# Recognizing an acidic surface and a helix edge on PerR

The peroxide-responsive repressor PerR from Eubacteriales offers a binder a chemically mixed site. Its loops and strands display carboxylates that are costly to take out of water unless they receive charged or hydrogen-bonding partners. Beside them, a helix exposes tyrosine, cysteine and glycine, a surface where shape also matters.

Target sequence: MAKRNFSSKRNAIYNAVCGTDTHPSARWVYDKLKPEIPDLSLGTVYRNIALFKDEGKVSVICNVNGEERIDGNTEPHPHFVCNKCKAVIDVEDNQNADDLKSQLAEEGFKVENRFVIYYGICPKCSAEVH

Starting nanobody: QVQLVESGGGLVQPGGSLRLSCAASGFSFTLYPMNWVRQPPGKGLEWVSDINFNGILKTYADSVEGRFTIIRDNDKKMVYLQMTSLKTEDTAVYYCARGKGRPLSSGNPGNLYYEGQGTQVTVSS

A model of the two together, with the target as the first chain:
Amino acid sequence: MAKRNFSSKRNAIYNAVCGTDTHPSARWVYDKLKPEIPDLSLGTVYRNIALFKDEGKVSVICNVNGEERIDGNTEPHPHFVCNKCKAVIDVEDNQNADDLKSQLAEEGFKVENRFVIYYGICPKCSAEVH
Amino acid sequence: QVQLVESGGGLVQPGGSLRLSCAASGFSFTLYPMNWVRQPPGKGLEWVSDINFNGILKTYADSVEGRFTIIRDNDKKMVYLQMTSLKTEDTAVYYCARGKGRPLSSGNPGNLYYEGQGTQVTVSS
């Protein structure tokens, strides 16, 4: 009788995405929620994340190992992707990025979006390699 | 430079209400959870509440749940603590604190970034 309705599952999926800074995949969200919501399907998770993207509530940051990595914080900010552990990590924007945006504005460009991703080895993995 | 400026404290009778404010600057406000922490007279820091980056997830210490509400305004870079049904045990200096990472740190006042002077709340009959 008491099947969890679309709205209830929708809220749980959104809260799972927003409750972490690991930039989760849909599979991670499913695995996290399945114990609490036994009738949750992976298809429902994908469908809701697609709706959130269409509504501007989440962003796709990148694709790692064939899976989209999702951010519940849609305010533009840079990310770092570790080539070793595949972590997707928030990084602070800096003065140099602001300088280029200002230069473009002076040249008459109207900057609507900026996407910044760095690739390399994260601090955790860097400490492990020696 | 990270800055956190607390205000709104004062003297209030038991059962009263206060709203604390915290103005934040010098960091990407929406990347971090925010916290309220308090220091009762002669005691160490006691975690009170936290709120995630968009304000949807909130947690509270057992001693304040149901009486206090944490709120953030990302446009104004403000954090608030709405306190109601105040008790003498709520007397403390209240600090606004930023999380060191984006996950909530619920219950661990030593894992937070502090910058402000705090605001005094005194509840006395």

Nothing here is measured in a laboratory: the structures and the effect of each change all come from computer prediction. Residues are numbered sequentially along each chain, without an antibody numbering scheme. Each trial is built on, and compared with, the best design so far, called the parent sequence.

At the start, the binder's CDR1 meets target Asn73, Glu75, His77, Asp90 and Glu92. CDR2 lies against the helix at target Tyr14, Asn15 and Cys18, and the long third loop reaches target Asp21, Asp71 and Asp90.

## The aspartate cluster

Trial 1 changes binder Leu31 to Asn, Ile56 to Phe and Arg102 to Asn, and is disfavored by the calculation. In the parent, Leu31 rests against target His77 and Asp90, Ile56 meets target Tyr14, and Arg102 forms salt bridges with target Asp71 and Asp90. The variant cannot be placed reliably. Lost charge pairing is a plausible cause, though any of the changes may contribute.

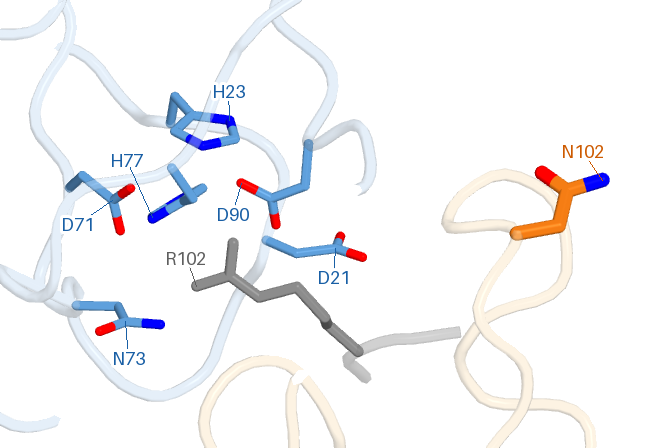
Binder Arg102 to Asn, overlaid on the parent pose near target Asp21, Asp71 and Asp90, with the old side chain gray, the new one orange and target residues blue. Only one of the repeated predictions is pictured each time, with dashes for its possible hydrogen bonds; the text counts only contacts that most of the models share.

In trial 2, binder Leu57 to Phe with Arg102 to Tyr is predicted to be damaging. Leu57 originally contacts target Asn15, and the new contacts are uncertain. Tyrosine can donate a hydrogen bond, but it brings no positive charge to the aspartates, which may explain the result.

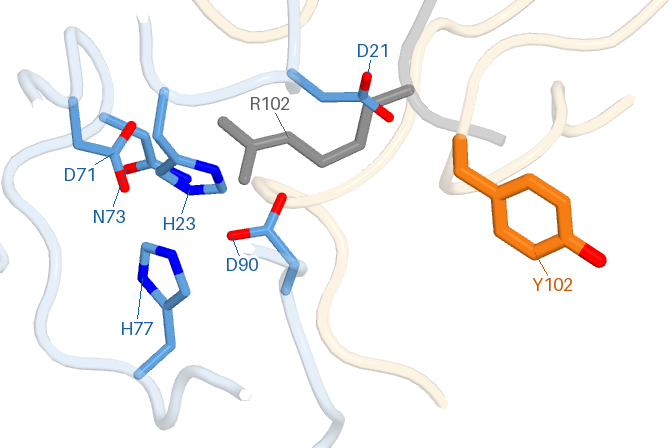
Binder Arg102 to Tyr, overlaid on the parent pose near target Asp21, Asp71 and Asp90.

Trial 3 pairs binder Tyr32 to Lys with Arg102 to Asn and is predicted to be deleterious. It removes both the hydroxyl that bonds to target Glu92 and the arginine among the aspartates, and no dependable arrangement emerges. A positive charge added in CDR1 apparently cannot make up for these losses.

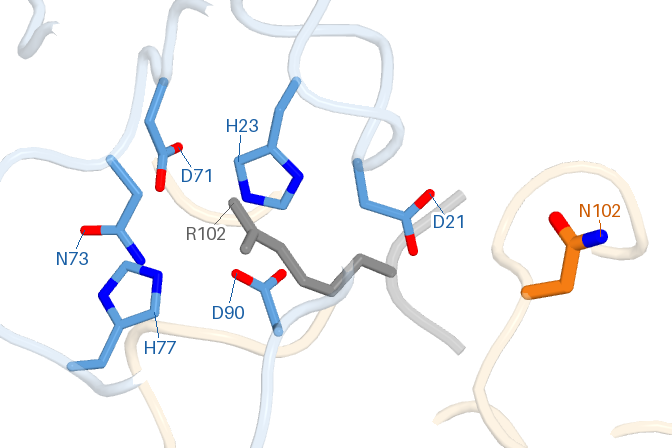
Binder Arg102 to Asn, superimposed on the parent pose beside target Asp21, Asp71 and Asp90.

## The helix and the loop beyond it

Trial 4, binder Lys58 to Ile and Pro109 to Leu, is favored by the calculation. Neither position, in CDR2 and the third loop respectively, holds a steady target contact before or after. Binder Ile56, however, extends its contact to target Asn15 and Cys18, suggesting an indirect effect on how the loops sit. Both changes are carried forward.

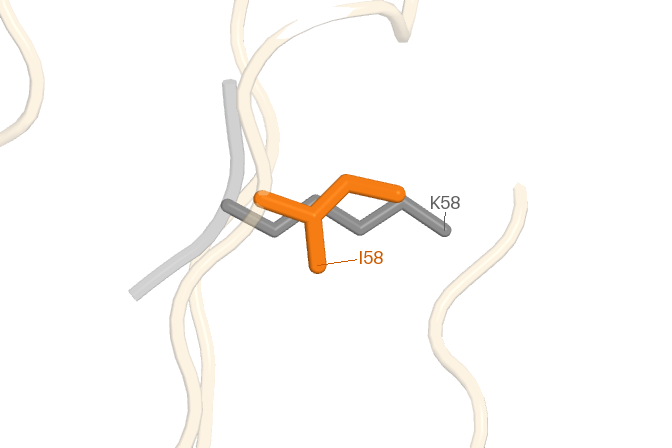
Binder Lys58 to Ile, with no target residue near enough to be drawn.

Binder Ile56 to Tyr and Gly101 to Arg, in trial 5, are predicted to be severely damaging. In the parent, Ile56 fits against target Tyr14, Asn15 and Cys18, while Gly101 only grazes target Asp21. Both replacements add bulk and could crowd the interface, but the variant's placement is too uncertain to show this.

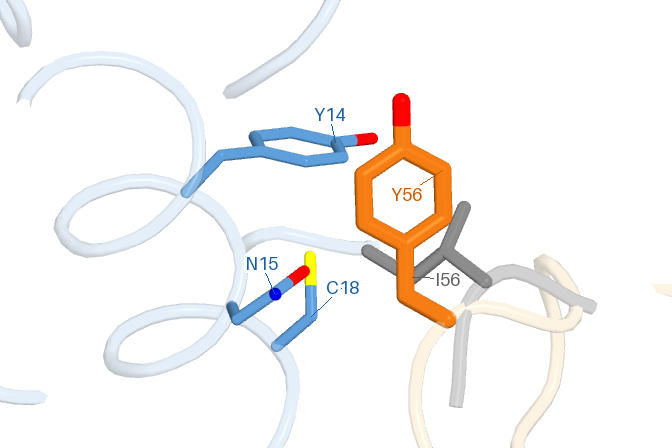
Binder Ile56 to Tyr beside target Tyr14, Asn15 and Cys18.

Trial 6 changes binder Pro33 to Gly, Ile56 to Val and Pro103 to Val, and is predicted to be highly advantageous. Val103 lies along target Gly19, Thr20 and Asp21, where proline reaches only Asp21. Val56 keeps just the contact with target Tyr14, and position 33 has no steady partner in either form.

Elsewhere, binder Asn52 gains a hydrogen bond to the backbone of target Cys18, and binder Leu31 reaches target Glu92. Binder Arg102 gives up contact with target Thr20 and bonds to target His23. Removing two prolines may let the loops settle more closely, although no single change can take the credit. This variant becomes the parent sequence.

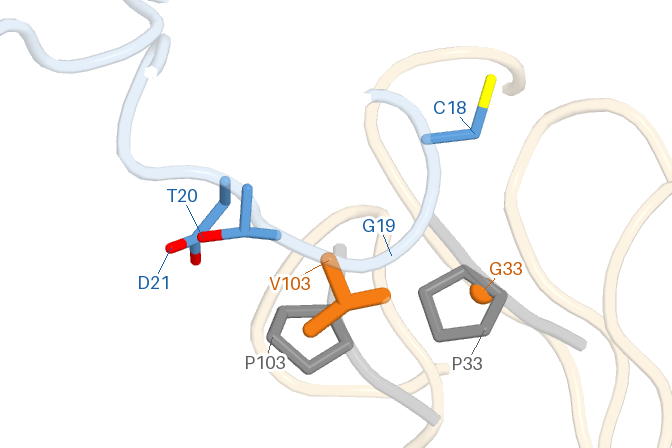
Binder Pro103 to Val and Pro33 to Gly, with target Cys18, Gly19, Thr20 and Asp21.

## The acidic face, from Asp21 to Glu92

In trial 7, binder Asn54 to Lys with Arg102 to Tyr is strongly disfavored. The parent's Asn54, in CDR2, only brushes target Tyr14, Cys18 and Gly72, whereas Arg102 engages target Asp21, His23, Asp71 and Asp90. No reliable complex is predicted, and loss of the arginine network seems the likelier cause.

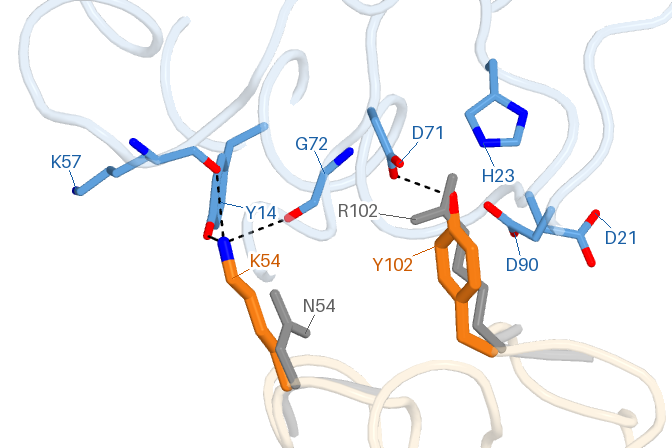
Binder Arg102 to Tyr and Asn54 to Lys, with target Tyr14, His23, Asp71 and Asp90.

Trial 8, binder Ser28 to Gly and Val103 to Lys, is predicted to be neutral. Gly28 loses the side-chain hydrogen bond to target Glu92 but keeps the backbone one. Lys103 leaves target Gly19, stays against Thr20 and Asp21, and adds a backbone hydrogen bond to Asp21. Binder Thr30 gains a bond to target Asn73, and binder Arg102 gains contact with target Thr20 and a backbone bond to Asp21. Gains and losses may cancel, and the parent sequence is kept.

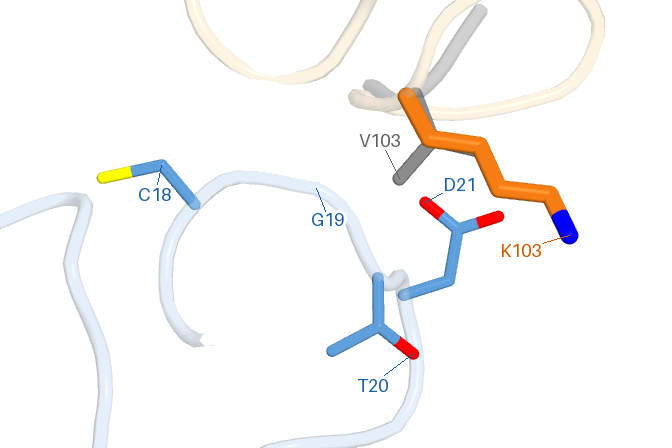
Binder Val103 to Lys beside target Gly19, Thr20 and Asp21.

Trial 9 combines binder Phe27 to Glu, Leu31 to Lys and Arg102 to Tyr, and is predicted to be highly deleterious. In the parent, Phe27 skims target Glu92, and Leu31 covers target His77, Asp90 and Glu92. The new geometry is unresolved, but a carboxylate near Glu92 and the loss of leucine could both add to the cost of removing the salt bridges.

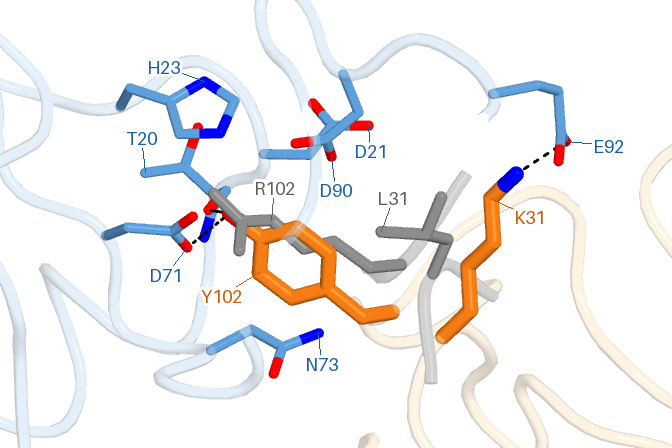
Binder Arg102 to Tyr and Leu31 to Lys, with target Asp21, Asp71, Asp90 and Glu92.

Binder Asn54 to Leu with Arg102 to Tyr, in trial 10, is heavily disfavored by the calculation. The variant has no trustworthy placement. Since tyrosine at 102 fares badly whether the lightly engaged position 54 is charged or nonpolar, suspicion falls on the missing salt bridges to target Asp71 and Asp90.

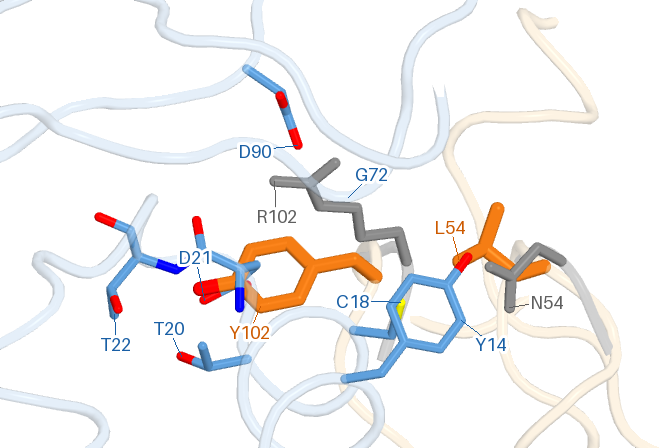
Binder Arg102 to Tyr and Asn54 to Leu, overlaid on the parent pose near target Tyr14, Cys18, Asp21 and Asp90.

## CDR1 and CDR2 at the two flanks

Trial 11 changes binder Ser28 to Glu and Val56 to Ile, and is predicted to be severely damaging. Ser28 hydrogen-bonds to target Glu92, which a glutamate would be expected to repel. Val56 touches target Tyr14, as isoleucine does in earlier parents. Repulsion is therefore the simpler explanation, though the variant yields no dependable structure to check it against.

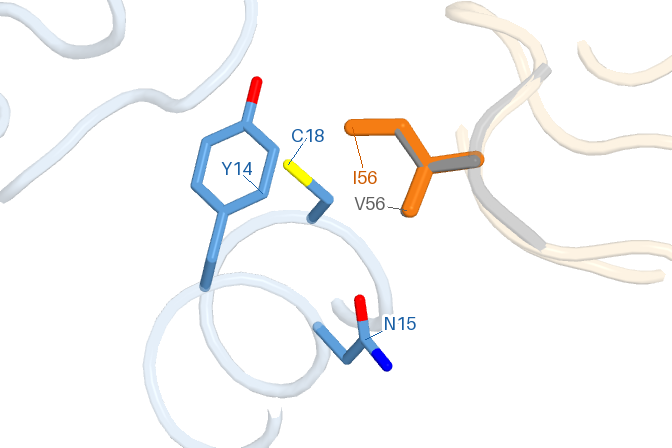
Binder Val56 to Ile, overlaid on the parent pose near target Tyr14, Asn15 and Cys18.

In trial 12, binder Tyr32 to Phe, Asn52 to Leu and Val103 to Thr are together disfavored. Phe32 still touches target Glu92 and Leu52 lies against target Cys18 and Gly19, but each loses a hydrogen bond. Thr103 preserves valine's contacts, while binder Val56 parts from target Tyr14. Covering polar groups without bonding to them may account for the cost.

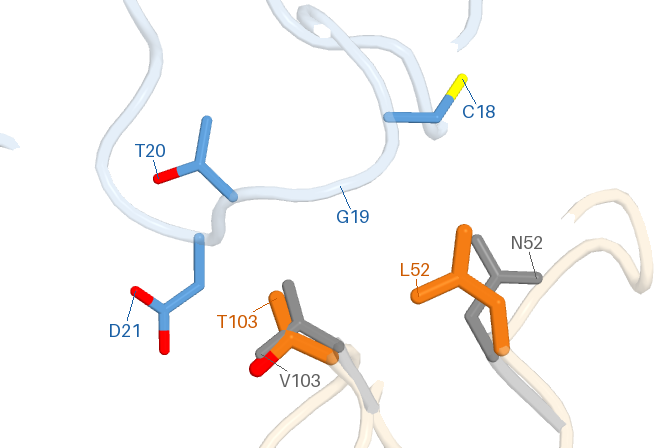
Binder Val103 to Thr and Asn52 to Leu, with target Cys18, Gly19, Thr20 and Asp21.

Trial 13, binder Tyr32 to Met and Val56 to Thr, is predicted to be strongly deleterious. Met32 scarcely reaches target Glu92, which loses its bond from the tyrosine and one from binder Ser28. Binder Arg102 also loses packing against target His23. Thr56 still meets target Tyr14, but its hydroxyl may suit that ring less well than valine's methyl group.

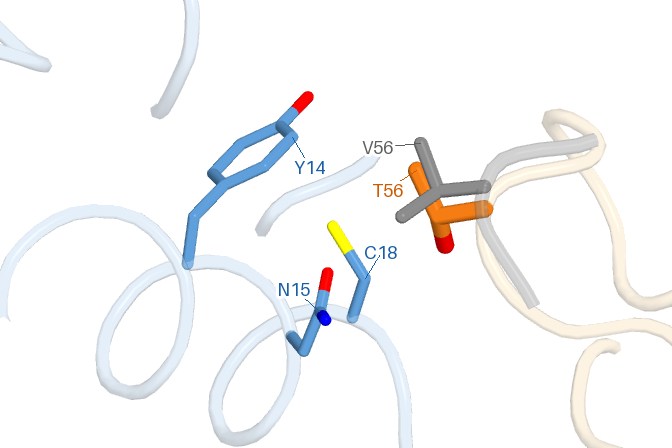
Binder Val56 to Thr beside target Tyr14, Asn15 and Cys18.

Binder Thr30 to Ser and Tyr32 to Lys, in trial 14, are predicted to be beneficial. Ser30 keeps the backbone hydrogen bond to target Asn73 and the bond to Glu75, shedding only threonine's packing against Glu75. Lys32 makes marginal contact with target Glu92 in place of tyrosine's hydrogen bond. These contacts do not explain the gain, though longer-range attraction to the acidic surface might. Both changes enter the parent sequence.

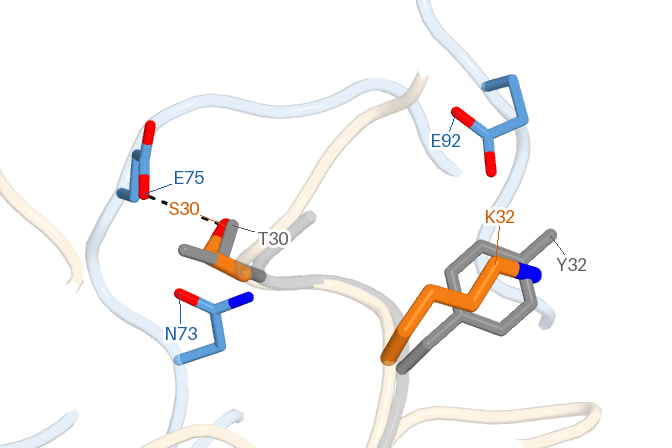
Binder Thr30 to Ser and Tyr32 to Lys, with target Asn73, Glu75 and Glu92.

## Packing around Cys18 and Asn73

Trial 15 changes binder Phe53 to His and Val56 to Leu, and is strongly disfavored by the calculation. The parent's Phe53 nestles against target Cys18, Gly72 and Asn73, with Val56 on target Tyr14. A more polar ring or a longer aliphatic side chain could each disturb this fit, and the variant cannot be positioned with confidence.

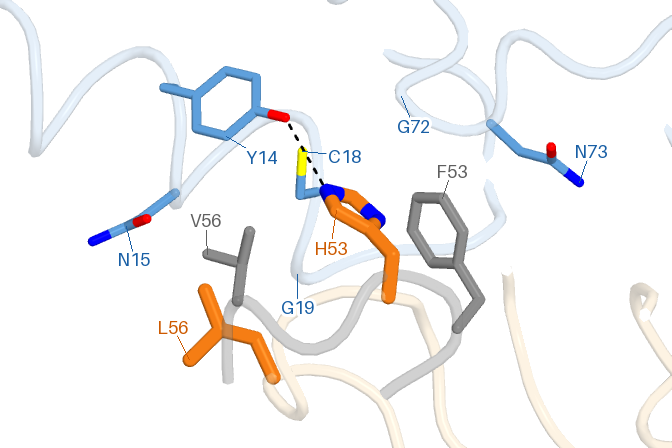
Binder Phe53 to His and Val56 to Leu, with target Tyr14, Cys18, Gly72 and Asn73.

In trial 16, binder Val56 to Ile with Val103 to Pro is predicted to be highly damaging. The valines contact target Tyr14 and the stretch from Gly19 to Asp21, respectively, and restoring the starting residues leaves the complex ill defined. Binder Gly33 remains, so at least one valine appears to matter in its own right.

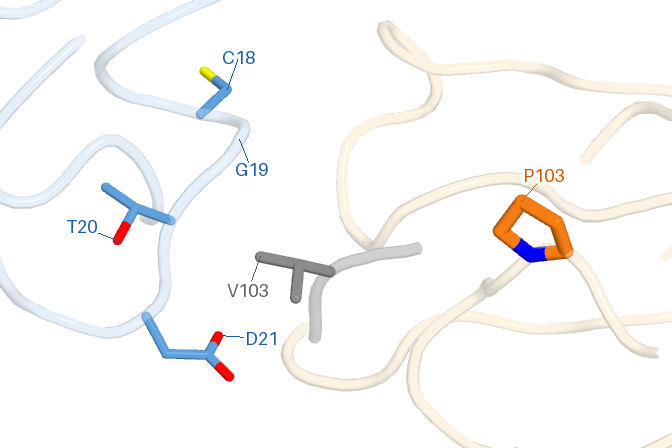
Binder Val103 to Pro, overlaid on the parent pose near target Gly19, Thr20 and Asp21.

Trial 17 brings together binder Leu31 to Arg, Asn54 to Ile and Arg102 to His, and is predicted to be severely deleterious. In this parent, Leu31 covers target His77, Asp90 and Glu92, Asn54 hydrogen-bonds to target Tyr14, and Arg102 pairs with target Asp21, Asp71 and Asp90. The new contacts are uncertain, but the shorter, mostly neutral histidine is unlikely to serve that cluster.

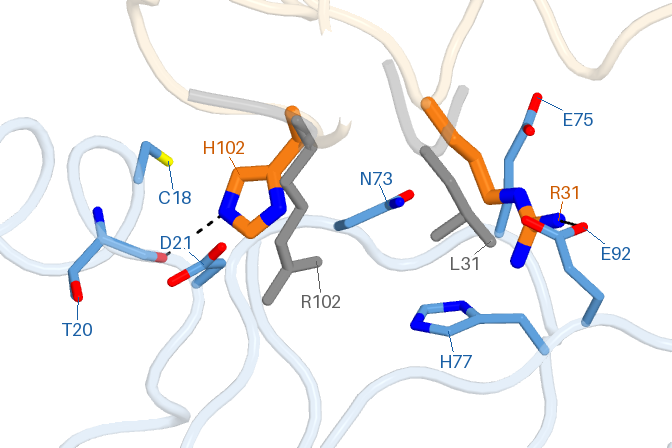
Binder Arg102 to His and Leu31 to Arg, with target Asp21, Glu75, His77 and Glu92.

Binder Ser30 to Thr and Val103 to Pro, in trial 18, are heavily disfavored. Ser30 bonds to target Asn73 and Glu75, as threonine does in earlier parents. No reliable arrangement is found, and proline is the likelier cause: it is shared with trial 16, and its rigid backbone may hinder the fit along target Gly19 to Asp21.

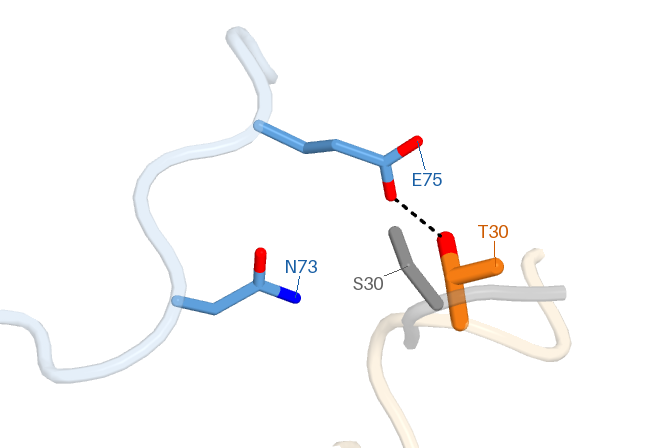
Binder Ser30 to Thr, overlaid on the parent pose near target Asn73 and Glu75.

## The interface as a whole

The best design comes from trial 14 and is strongly favored over the starting nanobody by the calculation, with a confidently predicted interface. It carries Thr30 to Ser, Tyr32 to Lys, Pro33 to Gly, Ile56 to Val, Lys58 to Ile, Pro103 to Val and Pro109 to Leu.

Final sequence: QVQLVESGGGLVQPGGSLRLSCAASGFSFSLKGMNWVRQPPGKGLEWVSDINFNGVLITYADSVEGRFTIIRDNDKKMVYLQMTSLKTEDTAVYYCARGKGRVLSSGNLGNLYYEGQGTQVTVSS

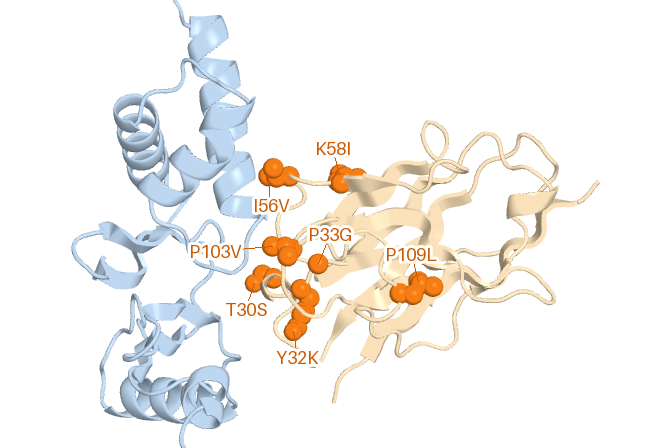
The final complex, with the target pale blue, the binder pale orange and side chains that differ from the start as orange spheres.

The predictions favor a long, positively charged side chain at binder position 102, where arginine pairs with target Asp21, Asp71 and Asp90 and bonds to His23. Every variant lacking it is disfavored, although it is never replaced alone. In CDR1, the favored design offers small hydroxyl groups at 28 and 30 to target Glu92 and Glu75, and a leucine at 31 to target His77, Asp90 and Glu92.

Along the helix, the predictions favor phenylalanine at binder position 53, a compact valine at 56 and leucine at 57, with asparagines at 52 and 54 bonding to the target's Cys18 backbone and Tyr14. Binder position 103 suits a residue that can follow the adjoining target loop: valine does so, and lysine is tolerated in the one combination tried.

The predictions argue against removing the charge at binder position 102, placing acidic residues near target Glu92, restoring proline at 103, and using bulkier or more polar side chains at 56. Each of these cautions is inferred from changes made in combination.